The surface that this antibody covered on its target, a BNR/Asp-box repeat protein from Actinomycetota, combined a hydrophobic patch of strand and loop residues with exposed backbone and a charged rim.

Target sequence: MTGTSLVFVECALGIVAVDLDGEAVVGFASDARLERPALELALPLVLDADVHGSTVVAVVDRRPPLIVSSDGGGSWREAGGGLPPGRAVAISPQHPDRILFATAERLYLSEDGGRFWRALAPELIDVTRVAWDAGE

Starting antibody Fv: VH: QVQLVQSGAEVKKPGSSVKVSCKASGYTFKYAMYHWVRQAPGQGLEWMGIIAPIYNITYYNQRFKGRVTITADESTSTAYMELSSLRSEDTAVYYCARSTKGDQALDYWGQGTLVTVSS VL: DIVMTQTPLSLSVTPGQPASISCRSSQSLLDNNGNNLLHWYLQKPGQSPQLLIYKASNRFSGVPDRFSGSGSGTDFTLKISRVEAEDVGVYYCMQGLQWPLTFGQGTKLEIK

Backbone model:
Amino acid sequence: MTGTSLVFVECALGIVAVDLDGEAVVGFASDARLERPALELALPLVLDADVHGSTVVAVVDRRPPLIVSSDGGGSWREAGGGLPPGRAVAISPQHPDRILFATAERLYLSEDGGRFWRALAPELIDVTRVAWDAGE
Amino acid sequence: QVQLVQSGAEVKKPGSSVKVSCKASGYTFKYAMYHWVRQAPGQGLEWMGIIAPIYNITYYNQRFKGRVTITADESTSTAYMELSSLRSEDTAVYYCARSTKGDQALDYWGQGTLVTVSS
Amino acid sequence: DIVMTQTPLSLSVTPGQPASISCRSSQSLLDNNGNNLLHWYLQKPGQSPQLLIYKASNRFSGVPDRFSGSGSGTDFTLKISRVEAEDVGVYYCMQGLQWPLTFGQGTKLEIK
């Protein structure tokens, strides 16, 4: 196990650190880097996307709010049925079956490549970006 | 209307502590962040630290070497700053100010509290 | 710490004439969204500071349109198109990008 349990969230208060094990905001993280190169998909309504290997996860402006590809964007399945409209997504670089999804107010975690999702405890405010603490 | 009202002026001896209050009104207290900024006589502005009451998280300017503690009480909509081990160079006006966005623009300020440290 | 440097430190202006204040940061103030986290405050004599301009160019509520801000990255400017008597005070820039938050030294504006 890699041992990182920390994620970074850009929101109305700035960038904060969230401890996934404790499911709590644990501090300010103003020096964290959350930018990724834009991923251009030939799909409408994509709000955010991430890639790891052949896995692509995208937040779309519709219901359900997520789509996932296992073949580098050649074909897609819907994900996140029942979840609210999304804002951001990030794939764990160390454990790519772990995917973090954010709405404006809440984080959700999948541990199985986006098939099942659980809500994390912290209430957030106007989330715009998320990232895993990969030391990068 | 957004308002931040601070406690009154204080005269302190070196080595003691001071605790300044900042009562907020006109908005939901826990969704804002509260900063403390001081200004020595004839000098510029020095940022001391911040609290986000919704998460009870803080960050302090290391120039104060652990002498500053910032707290918040949601039940009274009041932020506090305590400065310990006072020195004469701590004589200043202490302001609370709020931000509501990650850009940390300080949109409303308290009236200031003069703390005089005299030997 | 990000160092904020203002020029000039003192400015004497004839009423009705323009004024310009420069603020330079020791590193870029661009955030992850391309916003410049540079804010301008005015402290009138005997008063608390008040926000004038946030994120380099946005006027805060109630600020007259004779105040404008510009700049990006490390170089920023506050301009007053026609100085009035009520504009007297000390102007500060502040960066909101990283802890600790830091202010420029201040620019005292006086009427000539």
């Amino acid at each position: 196990m890699t041992g990182t349990s920390l994620v970074f969230v850009e929101c109305a208060l700035g960038i904060v650190a969230v401890d996934l094990d404790g499911e709590a905001v644990v501090g300010f993280a103003s020096d964290a880097r959350l930018e990724r190169p834009a991923l251009e998909l030939a799909l409408p309504l994509v709000l955010d996307a991430d890639v790891h290997g052949s896995t692509v996860v995208a937040v779309v402006d519709r219901r359900p709010p997520l789509i996932v590809s296992s073949d580098g964007g050649g074909s897609w399945r819907e994900a996140g049925g029942g979840l609210p409209p999304g804002r951001a997504v990030a794939i764990s670089p160390q454990h790519p079956d772990r995917i973090l999804f954010a709405t404006a107010e809440r984080l959700y975690l999948s541990e199985d490549g986006g098939r099942f999702w659980r809500a994390l405890a912290p209430e957030l405010i106007d989330v715009t970006r998320v990232a895993w603490d990969a030391g990068e | 209307q957004v308002q931040l009202v601070q406690s009154g002026a204080e005269v302190k001896k070196p080595g003691s502590s001071v605790k300044v209050s900042c009562k907020a009104s006109g908005y939901t207290f826990k969704y804002a962040m509260y900063h403390w900024v001081r200004q020595a006589p004839g000098q510029g502005l020095e940022w001391m630290g911040i609290i986000a009451p919704i998460y009870n998280i803080t960050y302090y300017n290391q120039r104060f070497k652990g002498r500053v503690t910032i707290t918040a009480d949601e039940s009274t909509s009041t932020a506090y700053m305590e400065l310990s081990s006072l020195r004469s160079e701590d004589t200043a006006v202490y302001y609370c100010a709020r931000s509501t966005k990650g850009d940390q623009a300080l949109d409303y300020w308290g009236q200031g509290t003069l703390v005089t440290v005299s030997s | 710490d990000i160092v904020m440097t203002q020029t000039p430190l003192s400015l004497s202006v004839t009423p009705g004439q323009p004024a310009s204040i420069s603020c330079r940061s020791s590193q870029s103030l661009l955030d992850n969204n391309g916003n410049n986290l540079l804010h301008w405050y005015l402290q009138k004599p005997g008063q608390s500071p008040q926000l004038l301009i946030y994120k380099a160019s946005n006027r805060f509520s109630g600020v007259p349109d004779r105040f404008s801000g510009s700049g990006s990255g490390t170089d920023f400017t506050l301009k007053i198109s026609r100085v009035e008597a009520e504009d007297v005070g000390v102007y500060y820039c502040m960066q909101g990008l990283q802890w600790p938050l830091t202010f420029g030294q201040g620019t005292k504006l006086e009427i000539k």

All structures and changes in binding described here were computed for each variant, not measured. Antibody residues carry H: or L: for the heavy or light chain and are numbered sequentially along each chain; target residues have no prefix.

The first round paired H:Y31W with L:N32P. H:Tyr31 had rested against Ile125, while L:Asn32 had hydrogen-bonded to Glu10 and, through its backbone, to Arg129. The calculation strongly disfavored the pair and gave no reliable pose. Proline lacks both asparagine's amide and a backbone NH, a plausible cost, but the bulkier tryptophan may also have contributed.

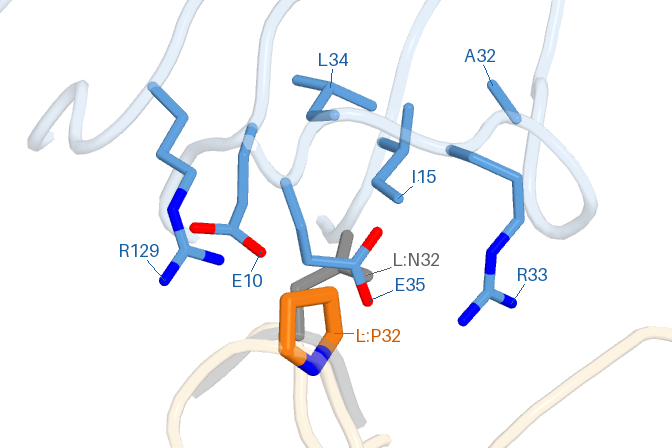
L:N32P is overlaid on the earlier pose near Glu10 and Arg129, with the old side chain gray, the new one orange and target residues blue. Here and below, any dashes link polar atoms that lie close in one sampled model; the text counts only contacts that most of the models share.

Round two tried L:N32D alone, replacing the same partner of Glu10 and Arg129. This too was heavily disfavored, and the starting antibody remained the working design. No pose could be trusted, but aspartate probably placed a negative charge beside Glu10 while removing a hydrogen-bond donor.

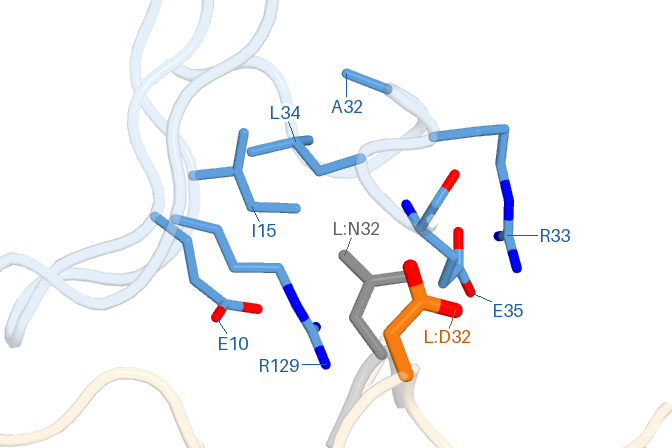
L:N32D is overlaid on the earlier pose near Glu10, Glu35 and Arg129.

In round three, H:Y59F removed the hydroxyl from a ring that only grazed Phe28. The calculation favored it, and it entered the working design. The new ring still only grazed Phe28, and L:Asn33 lost a hydrogen bond to Arg129, so the contacts did not explain the gain.

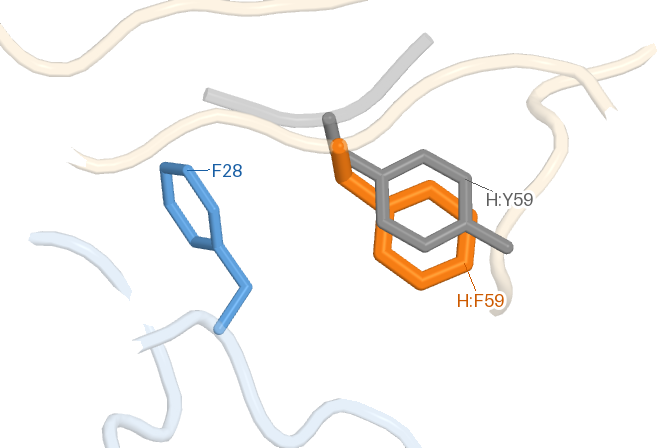
H:Y59F is shown beside Phe28.

Round four combined H:I57Y and H:T58S. H:Ile57 had lain along the strand from Val25 to Phe28, and H:Thr58 had brushed Phe28. The variant was strongly disfavored. The tyrosine missed Val25, the serine made no stable contact, and the antibody shifted. H:Lys30 gained a salt bridge to Glu123, but H:Ile50 left Phe28, and hydrogen bonds to the backbones of Glu123 and Leu13 disappeared. The large ring may have fitted poorly against the strand, though its effect was not isolated.

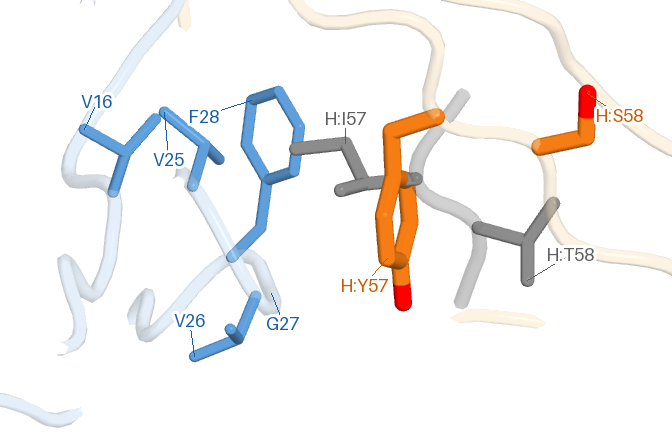
H:I57Y and H:T58S are shown with Val16 and the strand from Val25 to Phe28.

Round five shortened the same isoleucine with H:I57V and added H:T100D, at a residue in light contact with Ala12. The calculation was essentially indifferent, so neither was kept. Valine retained Val26 through Phe28 without reaching Val25, aspartate stayed marginal, and L:Asn33 regained its bond to Arg129. A smaller branched side chain seemed tolerable on this strand.

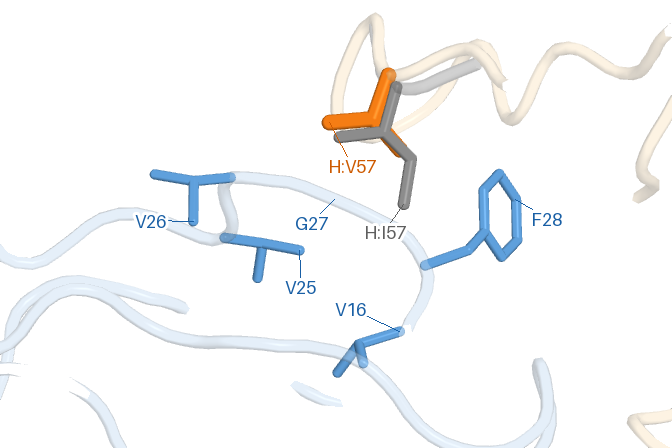
H:I57V is shown along Val25, Val26, Gly27 and Phe28.

H:I57V returned in round six alongside H:Y55F. H:Tyr55 had nestled against Leu13 and Val25 and hydrogen-bonded to the Glu123 backbone. This pair was disfavored by a wide margin, with no dependable pose. Because valine had been tolerated in the previous pairing, the missing hydroxyl was the likelier cause: phenylalanine keeps the ring but cannot make a side-chain hydrogen bond.

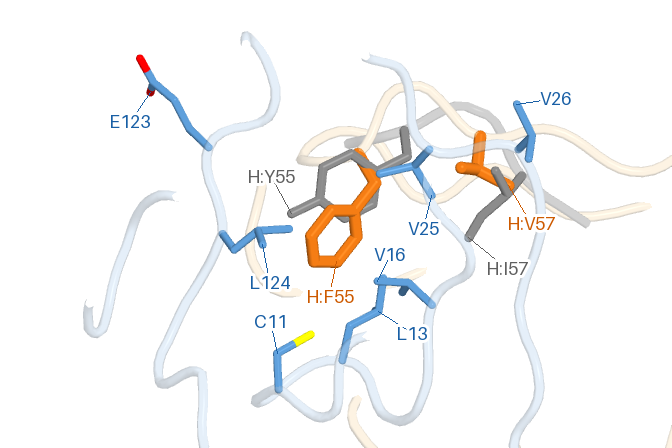
H:Y55F and H:I57V are shown with Leu13, Val25 and Glu123.

Round seven introduced H:I54L and L:W99F. H:Ile54 had skimmed Leu13 and Ile125, while L:Trp99 had pressed against Phe28 and Ser30 and hydrogen-bonded to the latter. Favored by the calculation, the pair joined the working design. Leucine made only slight contact with Ile125; phenylalanine kept both packing partners and bonded to Ser30 through its backbone. L:Asn33 also recovered its bond to Arg129. These modest changes did not show which mutation helped.

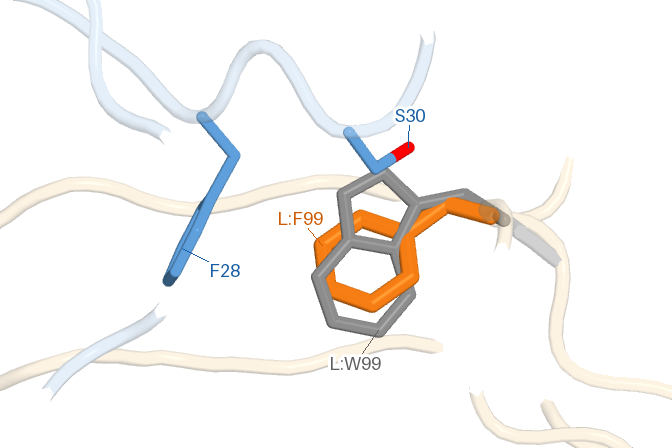
L:W99F is shown with Phe28 and Ser30.

Round eight coupled H:Q104Y with the reversal L:F99W. H:Gln104 had hydrogen-bonded to the Leu13 backbone, and L:Phe99 had contacted Phe28 and Ser30. The calculation favored this variant, which became the working design. Tyrosine preserved the Leu13 bond, while tryptophan lay against Phe28 and bonded to the Ala29 backbone. H:Phe59 closed onto Phe28, L:Asn32 traded its bonds to Glu10 and Arg129 for bonds to Asp31, and L:Asn33 lost its Arg129 bond. Fuller enclosure of Phe28 may have helped, but neither mutation could be credited alone.

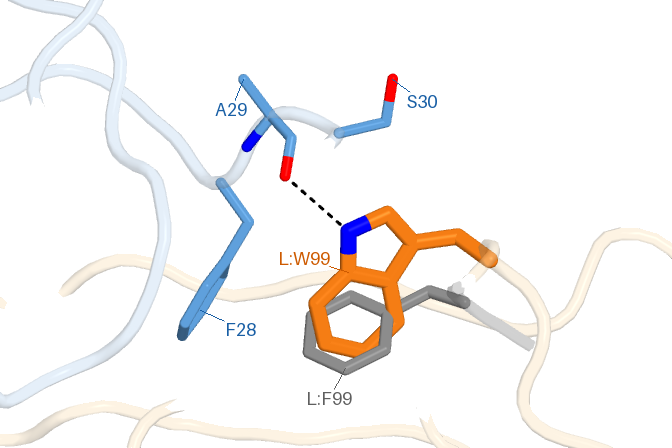
L:F99W is shown with Phe28, Ala29 and Ser30.

In round nine came H:M33S and H:F59Y. H:Met33 had spanned Leu13 and Phe28, and H:Phe59 had leaned on Phe28. The result was disfavored. Serine formed a hydrogen bond to the Leu13 backbone, but tyrosine scarcely reached Phe28, and L:Asn32 lost its bonds to Asp31. The new polar contact apparently could not repay these losses and the missing methionine packing.

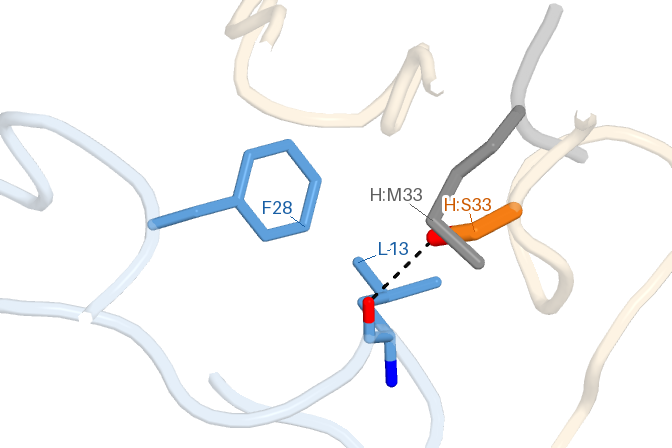
H:M33S is shown with Leu13 and Phe28.

Round ten tested L:D31R with L:W99M. L:Asp31 had hardly touched the target's Asp31, whereas L:Trp99 had engaged Phe28 and Ala29. The calculation sharply disfavored the combination. Arginine formed salt bridges with Glu10 and Asp31 but came close to the positive Arg129. Methionine kept Phe28 without the Ala29 bond, H:Phe59 lost its packing, and H:Tyr104 switched its backbone bond from Leu13 to Ile15. Charge repulsion, loss of the indole, or both may have outweighed the salt bridges.

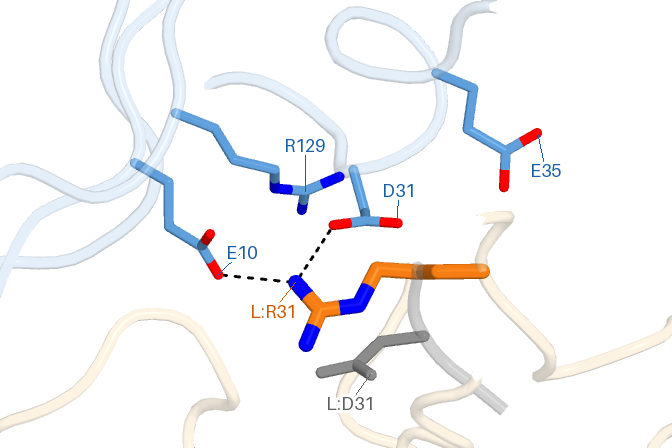
L:D31R is shown among the target's Glu10, Asp31, Glu35 and Arg129.

Round eleven made the single mutation H:T58I, at the fringe of Phe28. It was disfavored. Isoleucine stayed just as peripheral, and L:Asn32 and L:Asn33 even gained bonds to Arg129, leaving the result unexplained by the contacts.

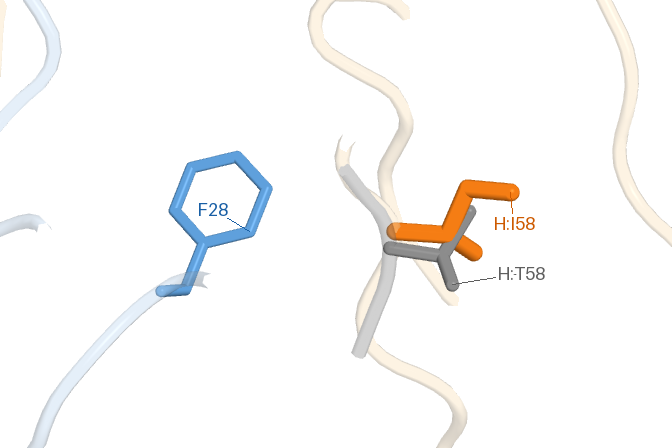
H:T58I is shown near Phe28.

In round twelve, H:M33G removed the side chain that spanned Leu13 and Phe28. The calculation disfavored the change. Glycine made only glancing contact with Leu13, H:Ile57 lost Val25 and Val26, and H:Gly102 moved its backbone bond from Ala12 to Cys11. H:Lys101 gained a salt bridge to Asp126, evidently not enough to compensate. Together with the serine variant, this suggested that methionine's nonpolar bulk helped seat the antibody.

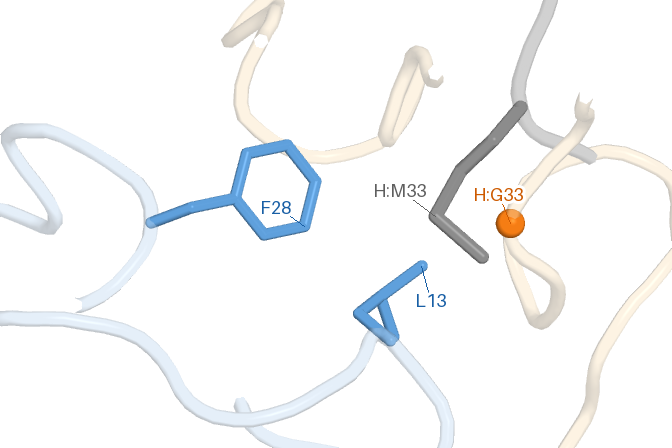
H:M33G is shown with Leu13 and Phe28.

Round thirteen enlarged two small residues through H:A52E and H:G102I. H:Ala52 had sat against Phe28, and H:Gly102 had shared a backbone-to-backbone hydrogen bond with Ala12. The variant was strongly disfavored and could not be placed with confidence. A charge against Phe28 or crowding at the Ala12 loop could each have been responsible.

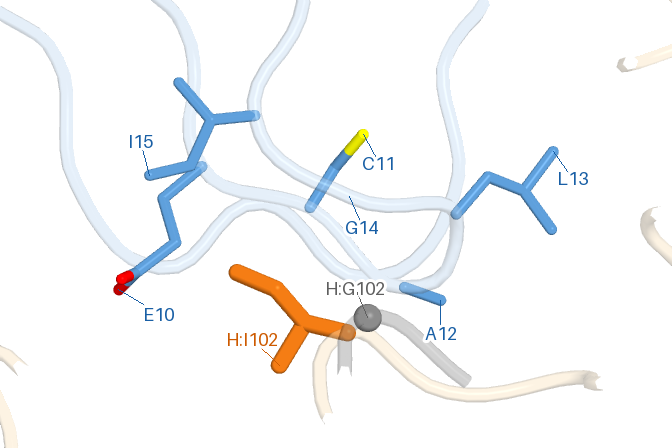
H:G102I is shown with the target segment from Glu10 to Ile15.

Round fourteen used H:F59V to replace a ring that rested on Phe28. The calculation disfavored it. Valine still packed there and no other contact changed, so the reason was uncertain; the smaller side chain may simply have covered less of Phe28.

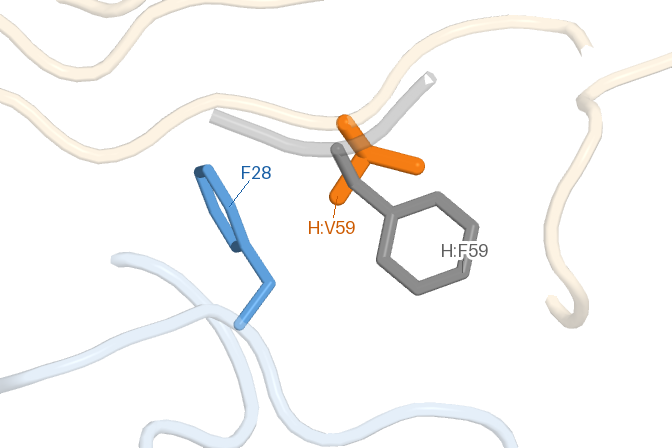
H:F59V is shown beside Phe28.

Round fifteen joined H:L54R to H:T58S. By then H:Leu54 lay against Leu13, while H:Thr58 still brushed Phe28. This pair was disfavored. Serine remained peripheral, but arginine packed against Ile125 instead of Leu13, and H:Tyr31 lost its hold on Ile125. The long side chain may have displaced useful packing, although serine, present in both this and an earlier disfavored variant, could not be cleared.

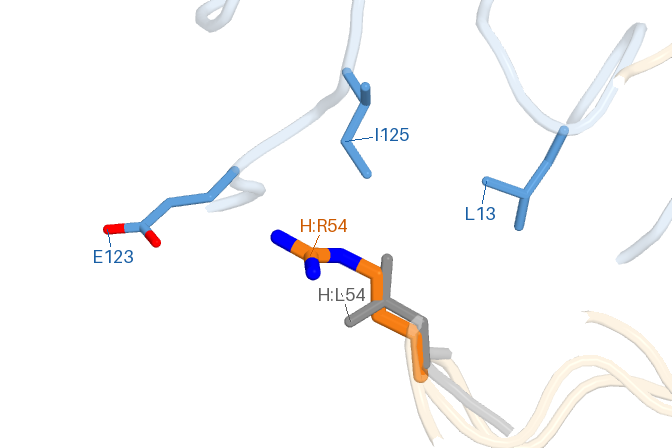
H:L54R is shown with Leu13, Glu123 and Ile125.

Round sixteen brought H:I50M and L:W99F. Both old residues had packed against Phe28, and the tryptophan had also bonded to Ala29. The calculation strongly disfavored the pair. Neither replacement held a stable target contact, and H:Tyr55 and H:Tyr104 lost their interactions with Leu13. Since L:Phe99 had belonged to a favored variant in round seven, the methionine or the changed surroundings probably mattered.

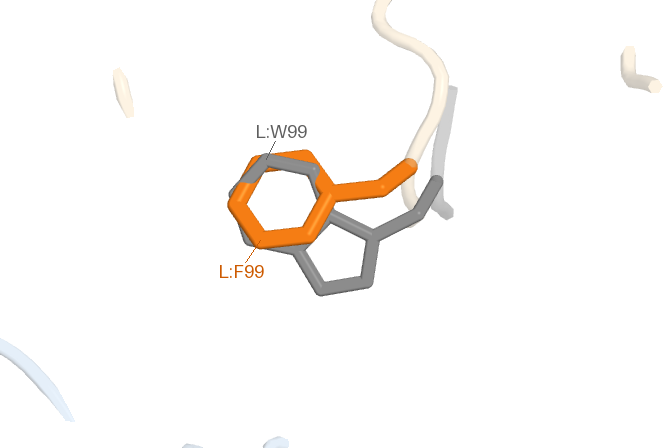
L:W99F is shown with the earlier antibody overlaid on the new pose and no target residue near enough to draw.

The best design overall was therefore the one from round eight, carrying H:I54L, H:Y59F and H:Q104Y, with L:Trp99 restored. The calculation strongly favored it over the start and predicted its interface with confidence.

Final antibody Fv: VH: QVQLVQSGAEVKKPGSSVKVSCKASGYTFKYAMYHWVRQAPGQGLEWMGIIAPLYNITFYNQRFKGRVTITADESTSTAYMELSSLRSEDTAVYYCARSTKGDYALDYWGQGTLVTVSS VL: DIVMTQTPLSLSVTPGQPASISCRSSQSLLDNNGNNLLHWYLQKPGQSPQLLIYKASNRFSGVPDRFSGSGSGTDFTLKISRVEAEDVGVYYCMQGLQWPLTFGQGTKLEIK

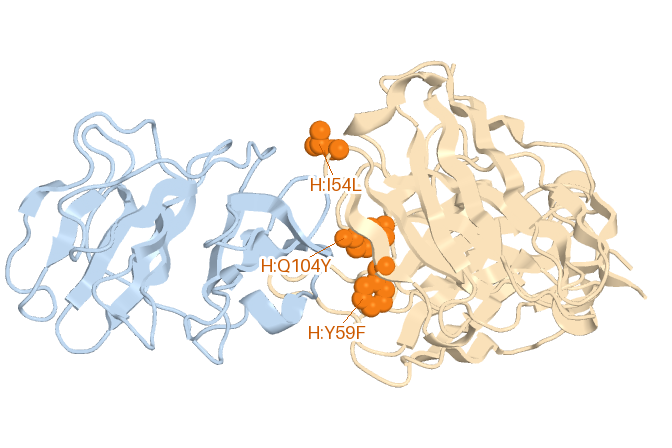
The final complex is shown with the target pale blue, the antibody pale orange and the side chains from H:I54L, H:Y59F and H:Q104Y as orange spheres.

The predictions favored a binder that enclosed Phe28 and Leu13 in nonpolar side chains: H:Met33, H:Ile50, a small H:Ala52, H:Leu54 and the rings of H:Phe59 and L:Trp99. At H:59, phenylalanine was preferred to both tyrosine and valine. The strand suited a branched aliphatic residue at H:57, with threonine kept beside it. Around this core, the favored design bonded to exposed target backbone through H:Tyr55, H:Gly102, H:Tyr104 and L:Trp99, and met the charged rim with the neutral amides of L:Asn32 and L:Asn33.

Single mutations argued against an acid at L:32, glycine at H:33 and isoleucine at H:58. Paired mutations cautioned, less directly, against removing the H:Tyr55 hydroxyl, replacing H:Ile50, adding bulk at H:57 or H:102, and placing charges at H:52 or H:54. New salt bridges did not improve predicted binding in any variant that also gave up hydrophobic packing and backbone hydrogen bonds.